# Reading a nanobody interface with an ArsR family regulator

The target is an ArsR family transcriptional regulator from Planctomycetota.

Target sequence: MTGDSQAGFCARLLRVLADHTRLRVVRMLLDGERRAGEIGRRLGIEKTLLSHHLRVLREAGVVVGRRVGKSVVYSLAPAMRTTAQRAAIDLGCCRLQFDQDGTPAGTSAAKREGTAQ

Starting nanobody, numbered sequentially along the chain: QVQLQESGGGLVQAGGSLRLSCAVSGSNYYPIQMDWYRQAPGKQRELVASLLPTGYTKYADSVKGRFTITRDNAKNTVYLQMNSLKPEDTAVYYCHALVTSRGSPVDYREYWGQGTQVTVSS

Predicted complex (target, then binder):
């Protein structure tokens, strides 16, 4: 693989994540594994459409599924997790950080600057 | 049953190189993602390199530019080429595989190798 091939694969991962439904799935799974049925209920989408999005995420290597009884439980693929930060996924080329629940306001990070010289 | 068979560890001087191998064997399963992890004494196991299902590779920041993960699909074997080794790379290195079964592609299993010691002396 050349360096151009790695950039192409990274762009493909970003295109997979550039979807409203798939981002919501990933955000939910940052908090832990969930059954497919629960994901569908929380997102308010049909089983068939959810299955499509989960397949796209699975084939891209973003999520993995595990059968438990008659259900499939989904989680983020181990390679996508970071060890340092909750609410982030590591794409290798970049890291996507999601806003945390229970929030700070959107301005929270900026107000503790010191002057350094 | 899937088995991961690691080889290639050993003692090497700082600045040297080693190539680790991980052969995947077994029936009724296909590997979809292969990883190398390492664990130094007293530390948590950390991801070193991954080969994702799309062919994309990822590396821990501490090894970028020095380590390369590759795959030989004909031999169903994954390699970790480790160059410019440092004493800080001393650890047990583990091969890790995510696989699916022939009959259930949504259902993955994880398998780990036994580990191979890499010791880098200064």
């Amino acid at each position: 693989m050349t360096g151009d091939s790695q950039a192409g694969f990274c762009a493909r991962l970003l295109r997979v994540l550039a979807d409203h439904t798939r981002l919501r799935v990933v955000r939910m799974l940052l908090d832990g594994e969930r059954r497919a049925g629960e994901i569908g209920r929380r997102l308010g989408i049909e089983k068939t459409l959810l299955s499509h999005h989960l397949r796209v995420l699975r084939e891209a290597g973003v999520v993995v599924g595990r059968r438990v009884g008659k259900s499939v439980v989904y989680s983020l693929a181990p390679a996508m997790r970071t060890t340092a930060q909750r609410a982030a996924i590591d794409l290798g080329c970049c890291r996507l950080q999601f806003d945390q629940d229970g929030t700070p306001a959107g301005t929270s990070a900026a107000k503790r600057e010191g002057t350094a010289q | 049953q899937v088995q991961l068979q690691e080889s290639g560890g050993g003692l090497v001087q700082a600045g040297g190189s080693l190539r680790l191998s991980c052969a995947v064997s077994g029936s009724n399963y296909y590997p979809i993602q292969m990883d190398w992890y390492r664990q130094a004494p007293g530390k948590q196991r950390e991801l070193v390199a991954s080969l994702l299902p799309t062919g994309y590779t990822k590396y821990a920041d501490s090894v970028k530019g020095r380590f390369t993960i590759t795959r030989d699909n004909a031999k169903n074997t994954v390699y970790l080429q480790m160059n410019s080794l440092k004493p800080e790379d001393t650890a047990v290195y583990y091969c890790h595989a995510l696989v699916t079964s022939r009959g259930s592609p949504v259902d993955y299993r994880e398998y780990w190798g036994q580990g191979t010691q890499v010791t880098v002396s200064s």

All structures here are predicted, and the binding outcomes are computed from their interfaces rather than measured.

## CDR2 and its neighbors

The first mutant is K58Y. In the nanobody's CDR2, K58 forms a salt bridge with target D90, hydrogen bonds to the backbone of A79 and D90, and rests against G92. The mutant is predicted to bind far worse than the starting design. It has no reliable docked structure, but a rigid, uncharged ring plausibly fits poorly where a flexible lysine reaches polar partners.

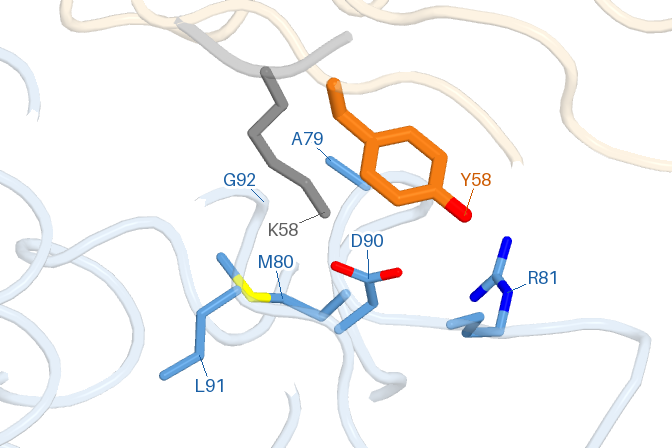
K58Y near target A79, D90 and G92, with the old side chain in gray, the new one in orange and target residues in blue. Throughout, dashed lines are the polar contacts of just the one model drawn; the text follows the consensus of the predictions, so the two can differ.

Q33E+P53D+D107N changes all three CDRs. Q33 grazes target A77 and A79, P53 lies against target G61, and D107 packs on target R67 while hydrogen bonding to its backbone. Predicted binding is greatly reduced. No dependable complex emerges, and the loss cannot be assigned to any one replacement.

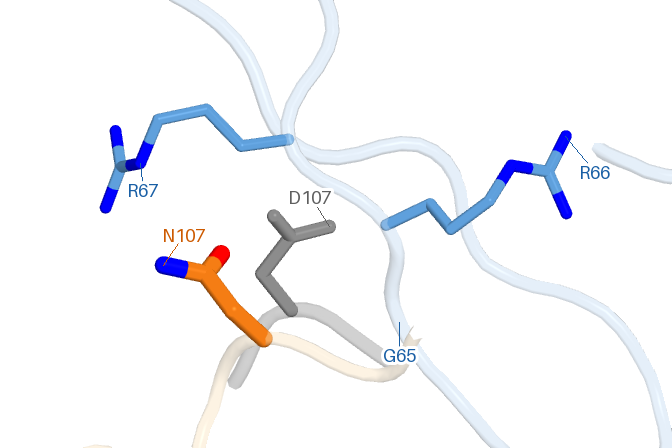
D107N beside target G65, R66 and R67.

Y59L replaces a CDR2 tyrosine that makes no consistent contact with the target. It is predicted to bind better and becomes the running best. L59 makes no consistent contact either. Over in CDR3, S104 gains a hydrogen bond to target R67, while Y108 loses its packing on target G65 and R66. Any benefit is probably indirect, and the contacts do not explain it.

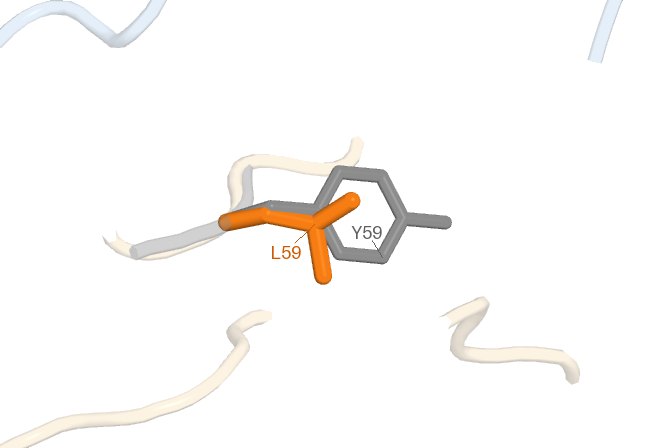
Y59L, with no target residue close enough to draw.

With L59 in place, K58N shortens and neutralizes the lysine that pairs with target D90 and packs on A79 and G92. This mutant scores below the running best. N58 keeps the hydrogen bonds to the A79 and D90 backbone and adds one to target T82, but the salt bridge disappears. The nanobody's P53 and T54 also lose their packing on target G61 and A60. The missing charge pair and the rearranged loop may both contribute.

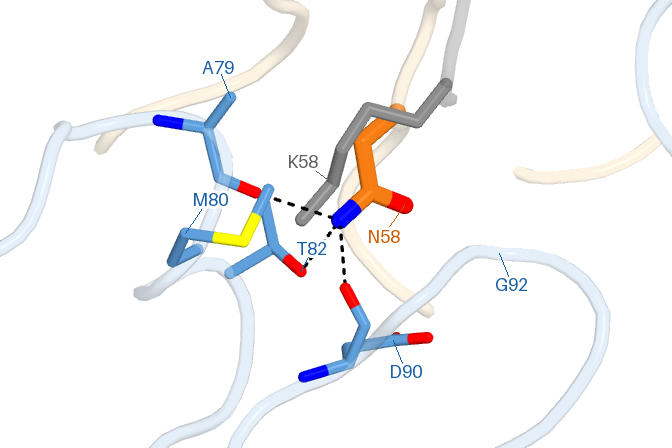
K58N among target A79, T82, D90 and G92.

T54Y+G55M+E110Y puts large side chains at three positions. T54 packs on target A60, G55 brushes target Q6 and F9, and E110 in CDR3 skims target R66 and P78. The combination is computed to be strongly unfavorable, and its placement on the target is uncertain. Crowding around CDR2 is one possibility, though no replacement is isolated.

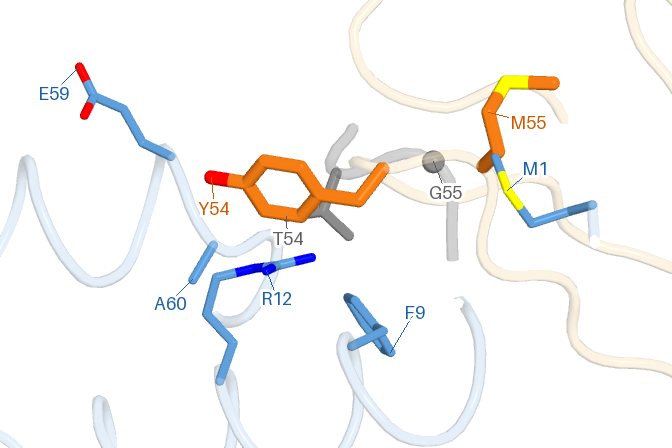
T54Y and G55M near target F9, R12, E59 and A60.

## Around the target's N-terminal helix

Y56Q removes a CDR2 ring that lies against Q6, F9 and L13 of the target's N-terminal helix. The tyrosine also hydrogen bonds to the backbone of target L91 and C93. Predicted binding is reduced. Q56 retains the bond to L91 but none of the helix packing, which suggests that a polar group is a poor substitute for nonpolar surface here.

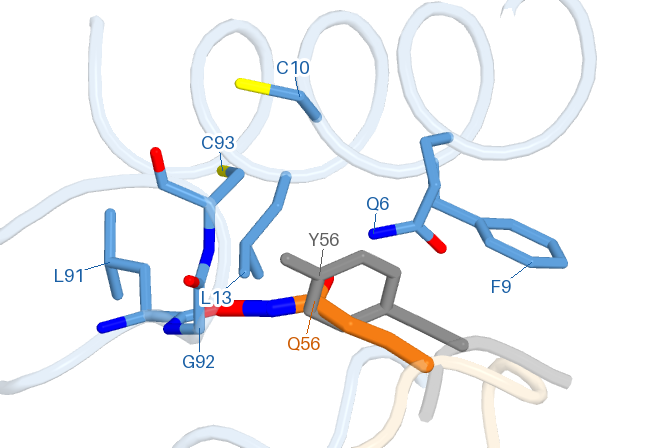
Y56Q among target Q6, F9, L13, L91 and C93.

Y56F takes only the hydroxyl from that tyrosine, which spans the helix and the backbone of target L91 and C93. The replacement is predicted to be deleterious. F56 packs on target Q6, F9, L91 and G92, but both hydrogen bonds and the L13 contact are gone, as is the bond from nanobody S104 to target R67. In this background, the hydroxyl may help seat the ring.

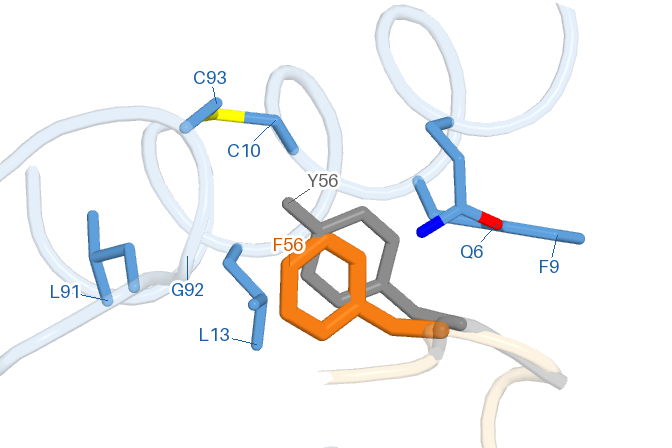
Y56F with target Q6, F9, L13, L91, G92 and C93.

Next comes D35P+T54H+G55A. D35 in CDR1 only just reaches target A79, T54 rests on target A60, and G55 lightly meets target Q6 and F9. The mutant scores far below the running best, with no trustworthy binding arrangement. Proline could disturb the nanobody's strand, or the larger residues could strain the CDR2 turn, but these effects cannot be separated.

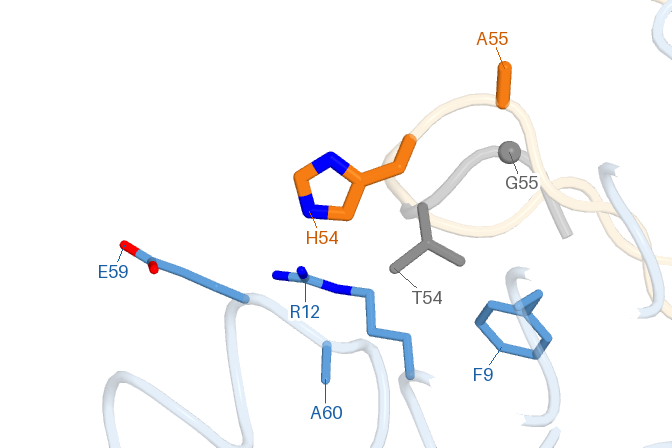
T54H and G55A near target F9, R12, E59 and A60.

Y56S trades the tyrosine, with its packing on target Q6, F9 and L13 and its bonds to L91 and C93, for a small polar residue. It is predicted to bind worse. S56 packs only on F9, and nearby K58 loses its hydrogen bond to the backbone of target D90. Serine is probably too short to fill the space between the helix and the loop around L91.

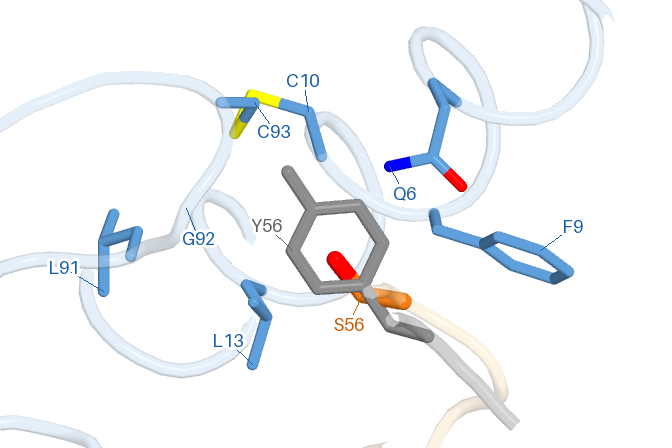
Y56S among target Q6, F9, L13, L91 and C93.

## The target's strand at R66 and the patch at A79

E110V replaces a CDR3 glutamate that sits at the fringe of target R66 and P78. The change is computed to be unfavorable. V110 has no lasting target contact, and framework residue L47 loses its packing on target A79, though Y108 regains target G65. A negative charge near R66 may be useful even without a close salt bridge.

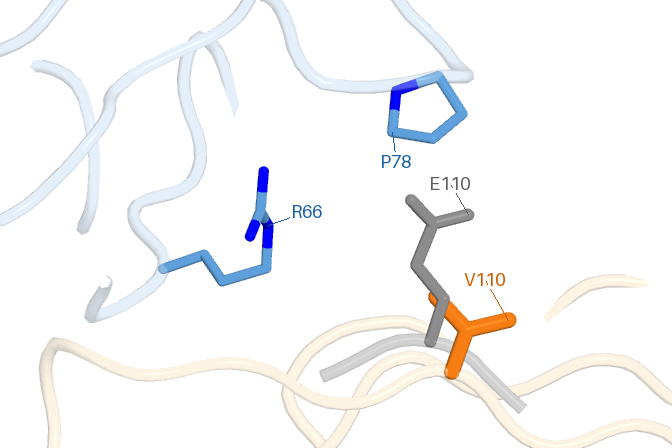
E110V near target R66 and P78.

Y108R alters a CDR3 residue that packs on target R58 and V64 and shares a backbone-to-backbone hydrogen bond with G65. Predicted binding is sharply reduced. No credible pose is available to inspect. Arginine gives up the aromatic ring and brings positive charge toward target R58 and R66, and either could account for the loss.

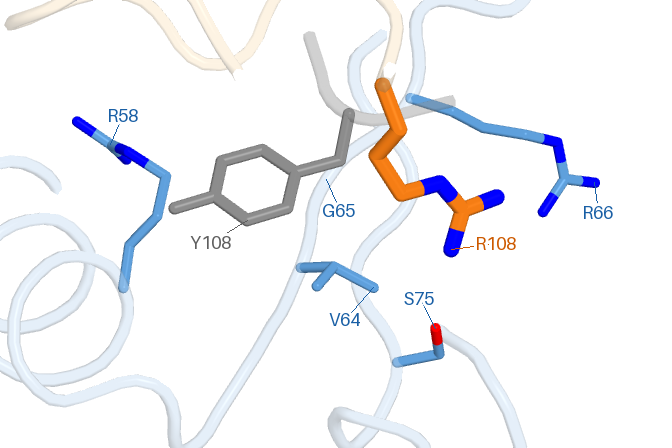
Y108R with target R58, V64, G65 and R66.

Q33E now appears alone, changing a CDR1 glutamine that has only glancing contact with target G61, A77 and A79. It scores above the running best and takes its place, joining Y59L. E33 packs on target P78 and A79 and hydrogen bonds to the A79 backbone. In CDR3, V106 gains a backbone bond with target R66, and Y108 packs on G65 and R66 again.

Target P78 and A79 begin a short helix, where an exposed backbone NH is a natural partner for a carboxylate. That may explain the gain. It also suggests that the earlier triple mutant containing Q33E suffered from P53D, D107N or the combination, although that mutant lacked L59.

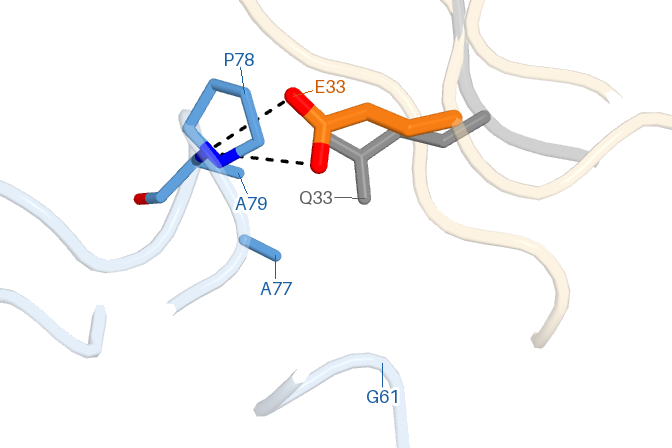
Q33E beside target G61, A77, P78 and A79.

S50Y enlarges a small CDR2 residue that sits against target A79. This is predicted to be highly deleterious. The mutant finds no well-defined position on the target. With serine already touching A79, there is probably no room for a ring.

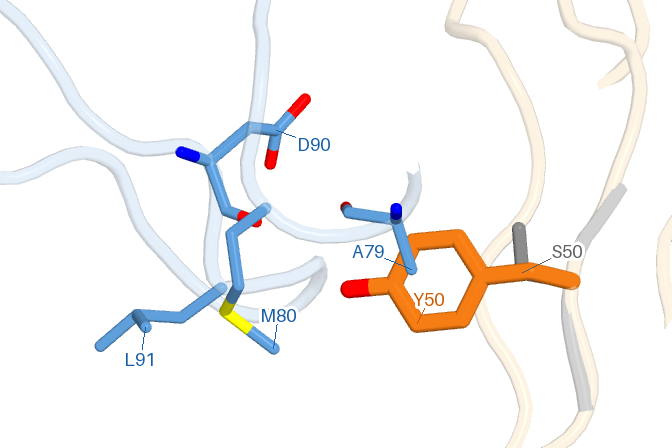
S50Y laid onto the earlier design's pose, with target A79, M80, D90 and L91.

## The surfaces around F9, D90 and R67

Y56L revisits the tyrosine, which now packs on target Q6, F9, L13 and L91 and bonds to the L91 and C93 backbone. Predicted binding is essentially unchanged, so the running best keeps Y56. L56 packs on target F9 and C10 without those hydrogen bonds. Meanwhile, nanobody L52 and P53 gain packing on target M80 and G61, and G55 gains a backbone bond to target Q6. These adjustments may compensate, so neither ring nor hydroxyl seems essential in this background.

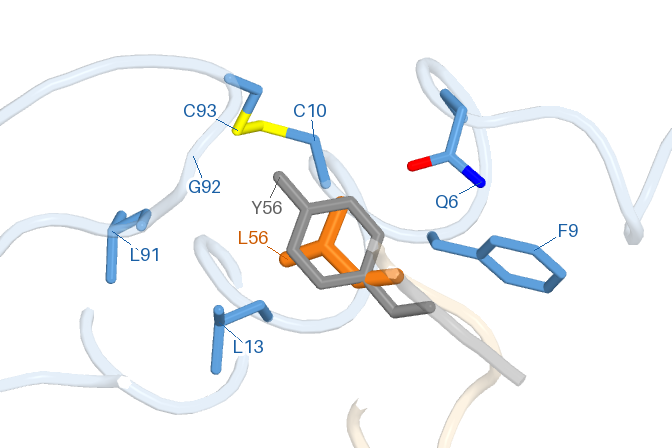
Y56L among target F9, C10, L13, L91 and C93.

D107K reverses the charge of the CDR3 aspartate that packs on target R67 and hydrogen bonds to its backbone. The mutant is predicted to bind much worse, and no convincing complex forms. Lysine cannot accept a hydrogen bond as aspartate does, and target R66 and R67 would likely repel it. The earlier mutant containing D107N also removed this negative charge, though its other replacements cloud the comparison.

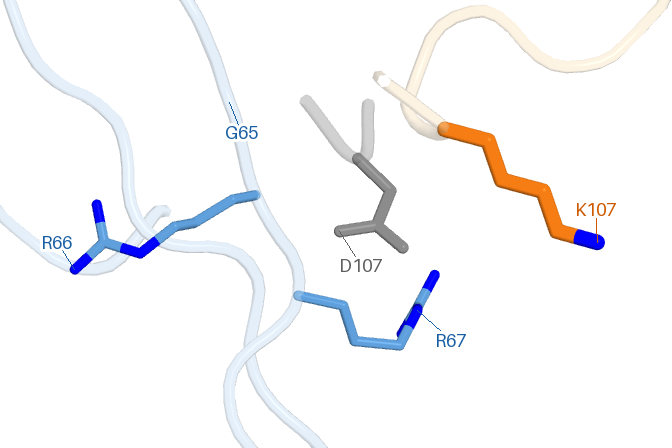
D107K beside target G65, R66 and R67.

Y56F+K58N+S104D changes CDR2 and CDR3 together. Y56 bridges the target's helix and the loop at L91. K58 pairs with target D90 and bonds to the backbone of A79, R81 and D90, while S104 makes only slight contact with target R67. Predicted binding is improved, and all three replacements enter the running best.

D104 forms a salt bridge with target R67, and F56 packs on target F9, L13 and L91. N58 keeps the bonds to the A79 and D90 backbone and packs on R81 and L91. Framework K64 now supplies a salt bridge to target D90, although the nanobody's D61 comes close to that like charge. Y56F and K58N each scored lower alone, which makes S104D a tempting explanation. But those mutants lacked E33, and S104D is never tested alone, so the credit belongs to the set.

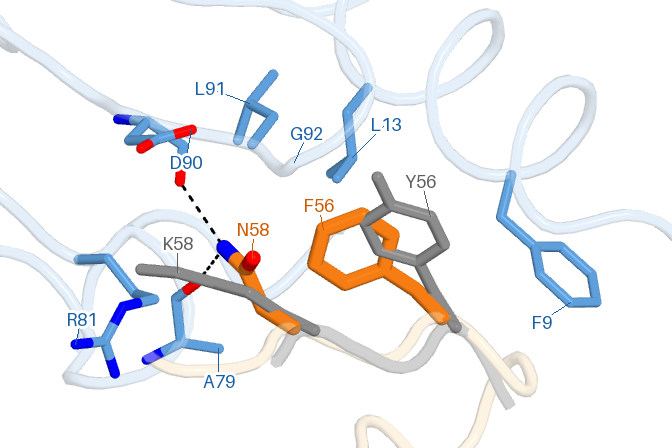
Y56F and K58N among target F9, L13, A79, R81, D90 and L91.

## The edges of CDR3 and CDR1

P105M replaces a CDR3 proline that lightly brushes target R58. It is predicted to be neutral and is not kept. M105 makes similarly faint contact, so the longer side chain apparently finds little to pack against.

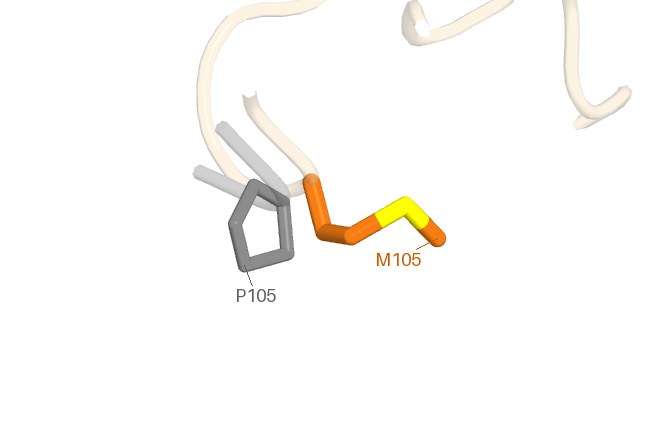
P105M, with no target residue near enough to show.

P31I changes a CDR1 proline with no persistent target contact. The mutant scores about level with the running best, which stays as it is. I31 also stays clear of the target, consistent with a position outside the interface.

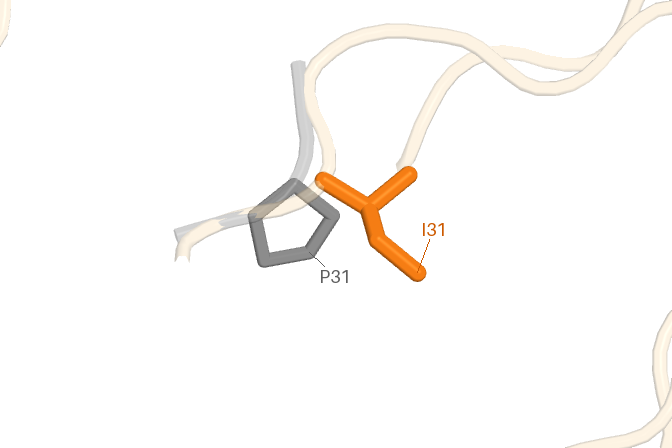
P31I, with no target residue within drawing range.

## What this target wants from a binder

The best design overall is Q33E+Y56F+K58N+Y59L+S104D. It is predicted to bind far better than the starting nanobody, and its modelled interface is a confident one.

Final sequence: QVQLQESGGGLVQAGGSLRLSCAVSGSNYYPIEMDWYRQAPGKQRELVASLLPTGFTNLADSVKGRFTITRDNAKNTVYLQMNSLKPEDTAVYYCHALVTSRGDPVDYREYWGQGTQVTVSS

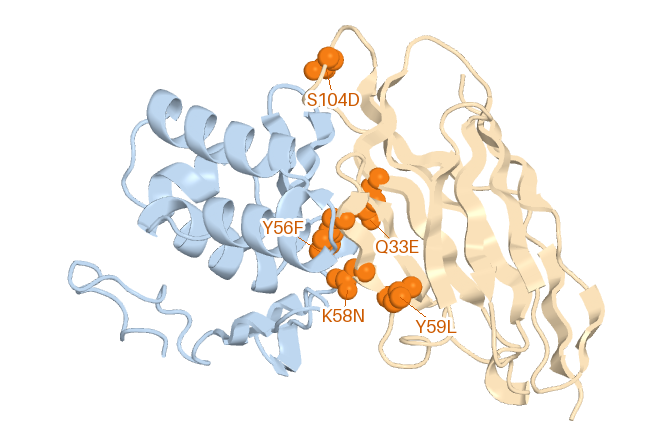
The whole final complex, with the target in pale blue, the nanobody in pale orange and side chains that differ from the start as orange spheres.

Along the target's strand from V64 to R67, the predictions favor an acidic CDR3 with an aromatic anchor. Nanobody Y108 packs on the strand and bonds to its backbone, while D104 and D107 engage target R67. Keep E110 nearby, and avoid positive charge at 107 or 108.

Around target P78 and A79, they favor glutamate at nanobody position 33 to meet the backbone, and a small residue such as serine at 50. The nanobody's L47, L52 and L98 provide the surrounding nonpolar packing. Leucine at 59 is also preferred to tyrosine, for reasons the contacts leave open.

Against target F9 and L13, position 56 does best with a sizable hydrophobic side chain. Tyrosine works, leucine and phenylalanine can serve in the right background, and glutamine and serine fall short. Position 58 suits a hydrogen bond donor for the backbone of target A79 and D90: lysine, or asparagine in the combination where nanobody K64 pairs with D90.

The predictions disfavor tyrosine at 50 or 58, and warrant caution about enlarging 54 and 55, though those changes appear only in combinations. The replacements tried at 31 and 105 make little computed difference.